Designing a minibinder against pilus biosynthesis protein Q

How does a small protein hold on to a surface where aromatic rings and leucines lie among charged and polar groups? Covering nonpolar surface pays, but each polar group taken out of water needs a new partner. That is the problem posed by our target, a bacterial protein containing the C-terminal domain of toxin co-regulated pilus biosynthesis protein Q. All structures here are predicted, and every verdict on binding is computed from them rather than measured.

Here is the target: MMRCAAGILVAAALSCPASAEESPIDFVSGPLAGAAARNAKHEEAQASEGSGVVRTDTATFEAGGLFAFVDWSRLPGGYHWRSTDRIGSLTTWLQRALKATGYTVVRGDRTTVNSYLTQYRIISLTGSGDRCGVFDMQRTNHLIQGAVCVPNGGEVPLLAVLQGLSIDNVIGP

And here is the 66-residue starting binder: MKDYLVIIRNKDTGDIIFDSFNADDGDFSSDSDEVKFEVEDYYKDLYKNSGNIEVFVRERDLFGRR

Mutations are always in the binder, and each design is made from the best one so far, which we call the template.

1. We begin with R58L in the third strand and F63Y in a loop. The starting binder cannot be placed reliably on the target, so we have no contacts for the old residues. On a quick pass, the pair seems to hurt predicted binding. The placement stays uncertain, and we keep the template.

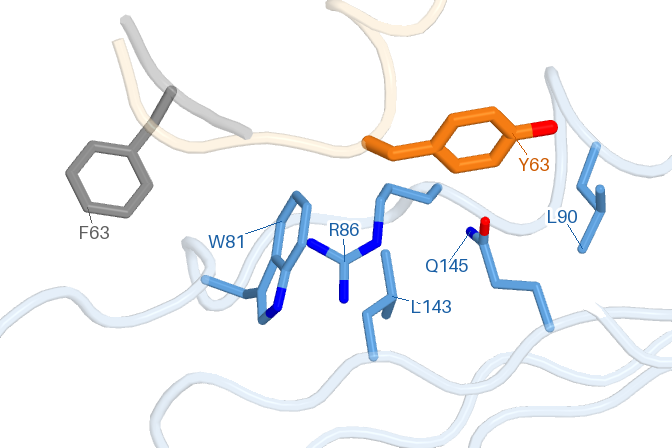
F63Y near target W81, R86 and L90, with the old binder laid onto the new pose; the old side chain is gray, the new one orange and target residues blue. Only one of the repeated predictions is pictured each time, with dashes for its possible hydrogen bonds; the text goes by what most predictions agree on, which may be fewer bonds.

2. Next come K11F in a loop and F56L in the third strand, again without known partners. In our computational screen, they are predicted to weaken binding. No trustworthy interface emerges to tell us why.

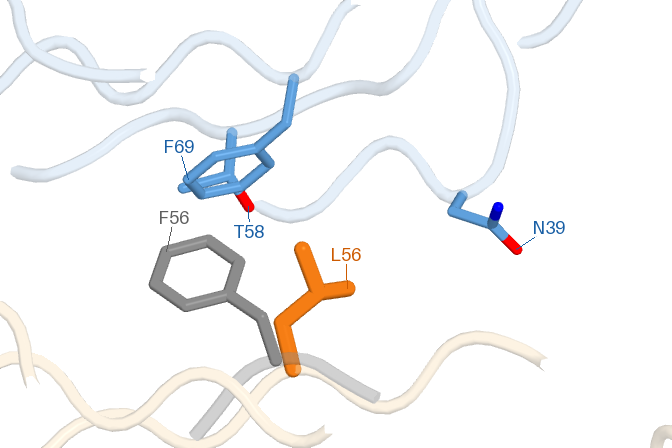
F56L near target N39, T58 and F69, with the old binder laid onto the new pose.

3. L62E and F63L change neighboring loop residues, neither with an assigned contact. The pair is predicted to be unfavorable for binding, and the complex remains too uncertain to interpret.

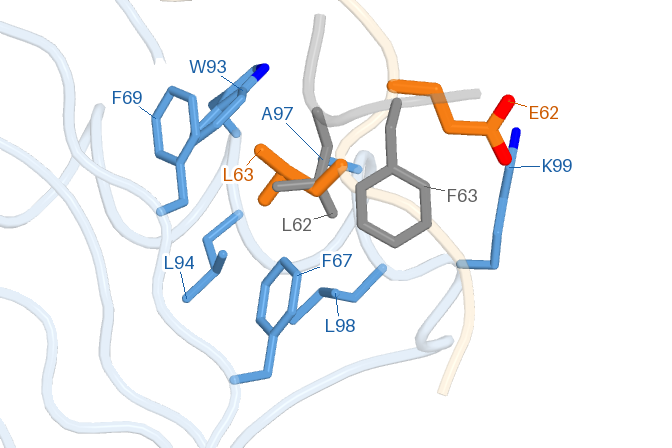
L62E and F63L near target F67, F69, W93 and L98.

4. D3T removes a negative charge from the first strand, where the aspartate has no established partner. It makes modelled binding weaker. The binder still finds no definite position, so contacts offer no explanation.

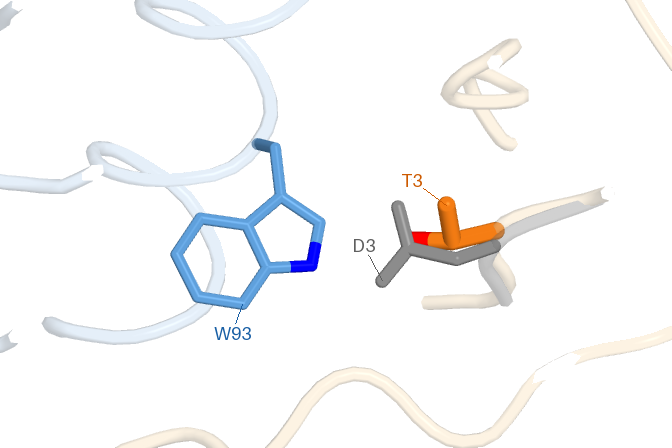
D3T beside target W93, with the old binder laid onto the new pose.

5. D15S and R58Y remove charges from the second and third strands, whose contacts are likewise unknown. At first look, the prediction is that they hurt binding. We again lack a dependable structure, and the starting sequence remains the template.

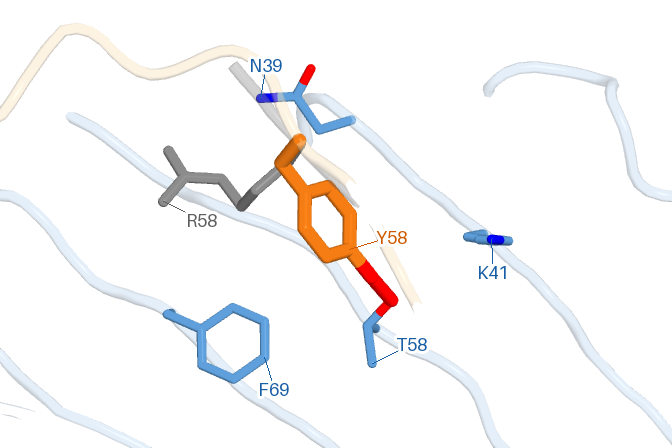
R58Y near target K41, T58 and F69, with the old binder laid onto the new pose.

6. F18Q puts an amide on the second strand, and L62F puts a ring in the loop; neither old residue has defined contacts. Our screen predicts that they strengthen binding greatly. The binder now settles into place: its Q18 rests on target W81 and hydrogen-bonds to target Q145, while its F62 lies against target W93, A97 and L98. Plausibly the amide satisfies a polar partner and the ring covers a hydrophobic patch, though we cannot divide the credit. Both enter the template.

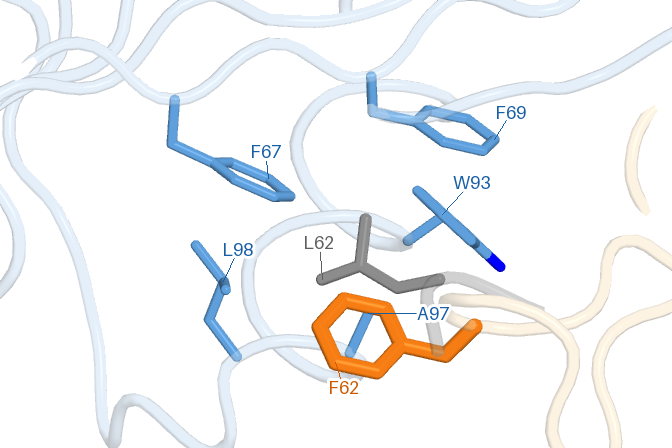
L62F among target F67, F69, W93, A97 and L98.

7. N22W enlarges a second-strand residue that only grazes target R96. It is predicted to be highly unfavorable for binding. The binder loses its defined placement, perhaps because there is no room for an indole.

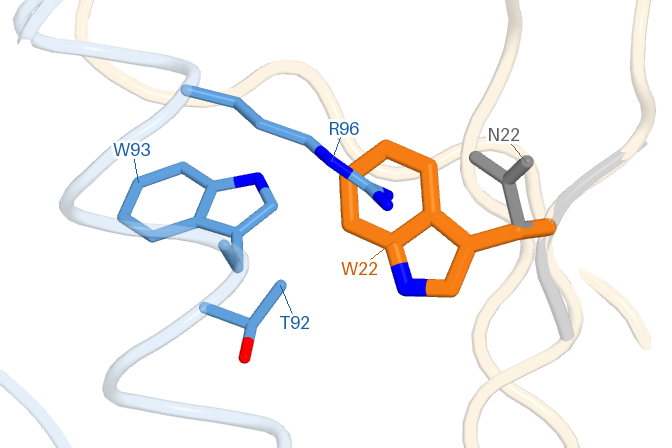
N22W near target T92, W93 and R96, with the variant laid onto the template's pose.

8. Now take I16V with I17M, in the second strand. Binder I16 nestles against target L75, Y79, H80 and W81 and pairs its backbone with target H80 and R82; binder I17 leans on that same R82. The mutations make predicted binding about the same. Both new residues keep those contacts. Elsewhere, contacts with target R96 and S89 appear and others with L75 and S48 disappear. The template stays.

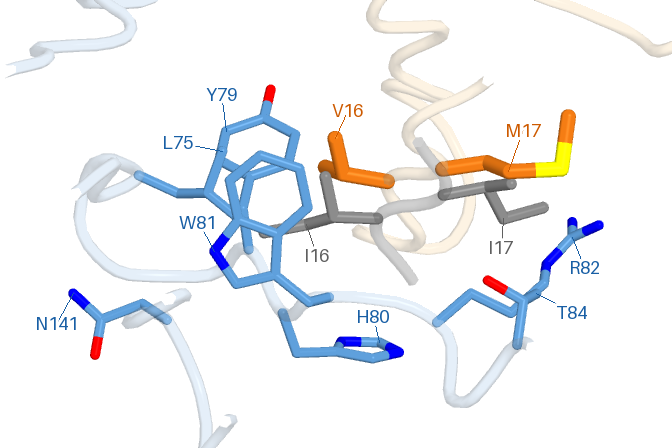
I16V and I17M with target L75, Y79, H80, W81 and R82.

9. What about I17M alone, replacing the isoleucine against target R82? On a quick pass, it seems to hurt predicted binding badly. Methionine still touches that arginine, so the contacts don't explain the drop. Comparison with design 8 suggests that valine at binder position 16 offsets the cost.

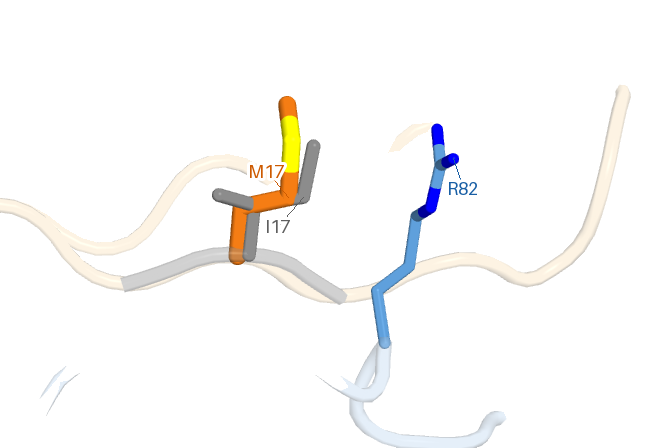
I17M beside target R82.

10. R60F replaces a third-strand arginine that lies against target F69 and W93, forms a salt bridge with target D71, and hydrogen-bonds to target Q145 and W93. Our screen predicts much weaker binding. The ring keeps the packing but loses those polar links. Binder R58 gains a hydrogen bond to target T56, yet the backbone pairing with target H80 is lost. A likely cost is covering a carboxylate without offering it a partner.

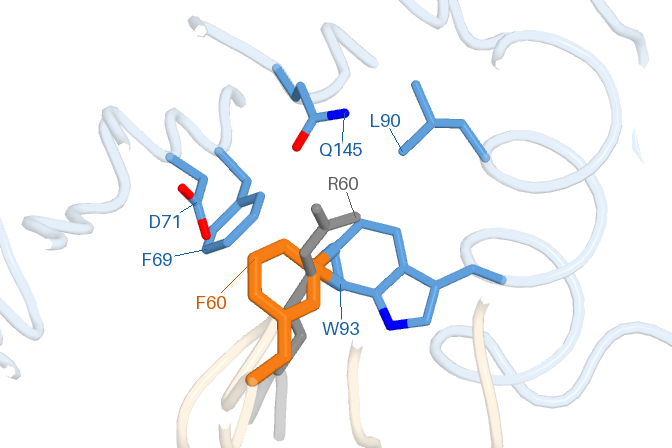
R60F among target F69, D71, W93 and Q145.

11. K11A shortens a loop lysine that brushes target Y79, and I16R replaces the isoleucine against target L75, Y79, H80 and W81. The pair is computed to be very unfavorable for binding, and no reliable complex remains. A charge in that largely nonpolar cluster is a reasonable suspect, but neither mutation is tested alone.

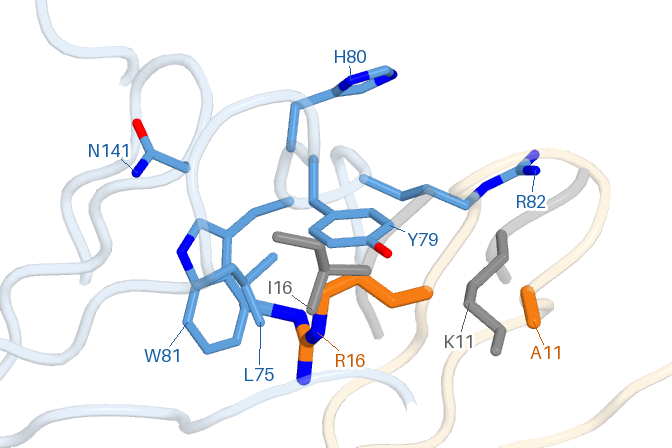
I16R and K11A with target L75, Y79, H80 and W81.

12. N22F returns to the asparagine that lightly touches target R96. It makes predicted binding far weaker, and the binder's position becomes uncertain. Two aromatic replacements now agree, suggesting that this spot tolerates bulky rings poorly.

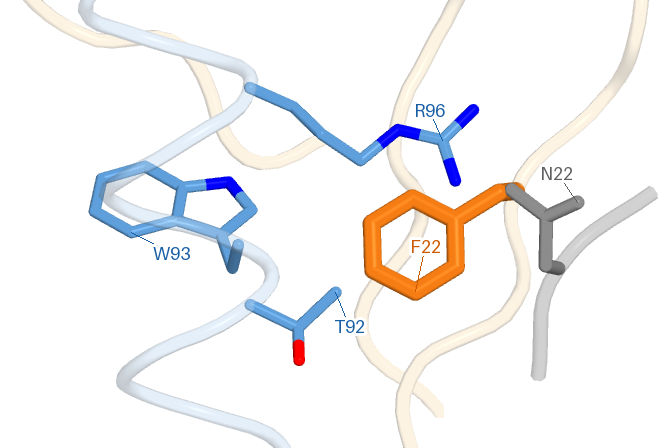
N22F near target T92, W93 and R96.

13. N10H changes a first-strand residue that skims target Y79. With it comes R58K, at an arginine that forms salt bridges with target E43 and D71, rests on target T56 and hydrogen-bonds to target S73. At first look, the pair seems to hurt modelled binding severely, leaving no dependable placement. Lysine keeps the charge but may not reach several partners as arginine does; N10H could also be responsible.

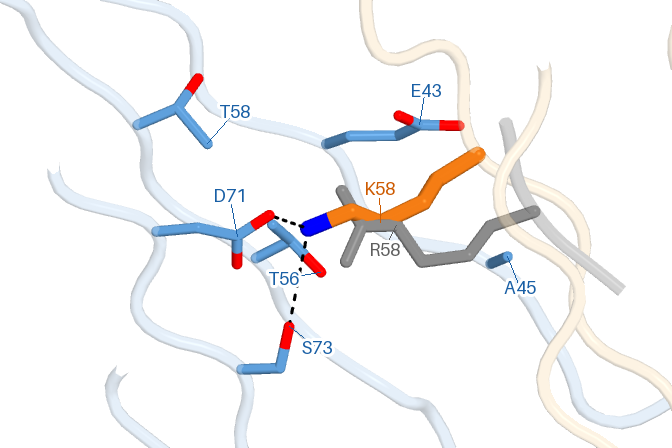
R58K near target E43, T56, D71 and S73.

14. R9A trims a first-strand arginine lying on target L75 and Y79, and I16V trims the isoleucine sharing those partners. Our screen predicts stronger binding. Binder A9 still touches target Y79, and V16 keeps its packing and backbone pairing. Binder E54 and F56 trade contacts with target S51 and G52 for target Y79, while a hydrogen bond to target S48 is lost. Smaller side chains may let the sheet fit better around that tyrosine. We carry both forward, without crediting either alone.

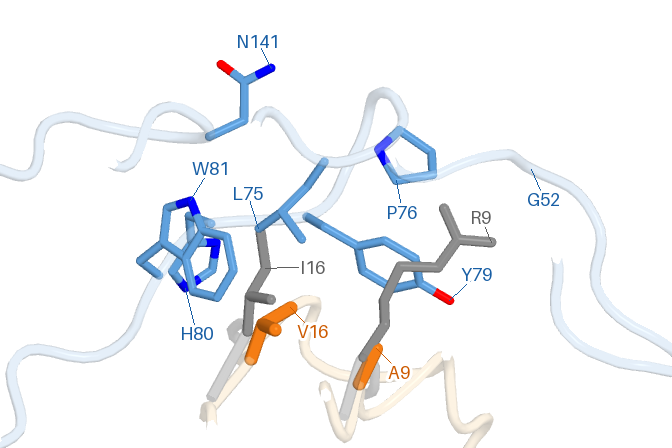
R9A and I16V with target L75, Y79, H80 and W81.

15. We revisit D3T, with the aspartate now lying against target W93 and forming a salt bridge with target R96. The mutation is predicted to be favorable for binding and joins the template. Threonine keeps the tryptophan contact and hydrogen-bonds to the arginine, although binder R58 loses its bond to target S73. A methyl and a hydroxyl may suit this mixed surface, but only once the binder is seated, which could explain the opposite result in design 4.

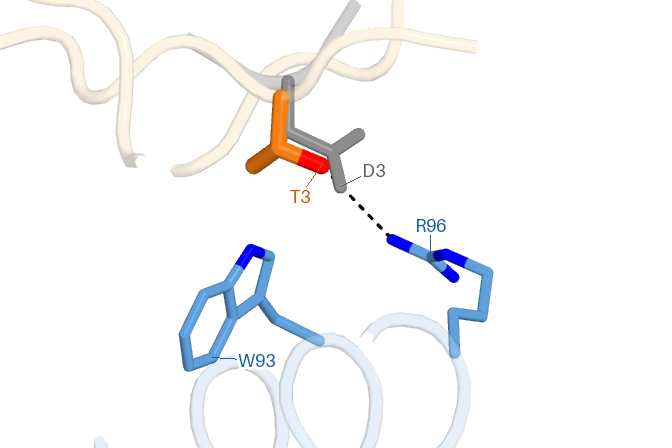
D3T with target W93 and R96.

16. F63Y and R65D alter loop residues that respectively graze target N39 and rest on target L98. They make computed binding essentially no different. Binder Y63 contacts target N39 and K41, hydrogen-bonding to the lysine, while D65 finds no lasting partner. The salt bridge to target E43 passes from binder K36 to R58. Gains and losses may cancel, and we keep the template.

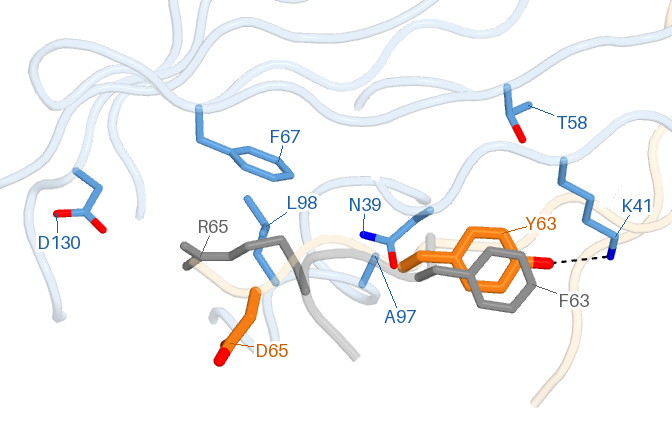
F63Y and R65D with target N39, K41 and L98.

The best overall is design 15, which carries D3T, R9A, I16V, F18Q and L62F and is predicted to bind far better than the start.

Here is its sequence: MKTYLVIIANKDTGDVIQDSFNADDGDFSSDSDEVKFEVEDYYKDLYKNSGNIEVFVRERDFFGRR

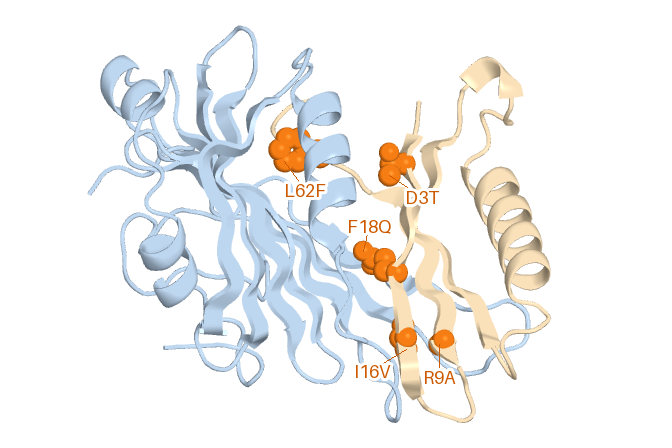
The whole final complex, with the target pale blue, the binder pale orange and side chains that differ from the start as orange spheres.

So what does this target want? The predictions favor a binder strand whose G14 and V16 pair with the target backbone at H80 and, for V16, R82. They favor compact nonpolar side chains at binder positions 9 and 16, near target Y79, and isoleucine at 17. Glutamine at 18, reaching target Q145, and phenylalanine at 62, on target W93 and A97, are favored as a pair; with the binder seated, so is threonine at 3. Arginines at 58 and 60 supply charge partners for target D71. The predictions argue against aromatic rings at binder positions 22 and 60, against I17M alone and, less certainly because each came with another mutation, against arginine at 16 and lysine at 58.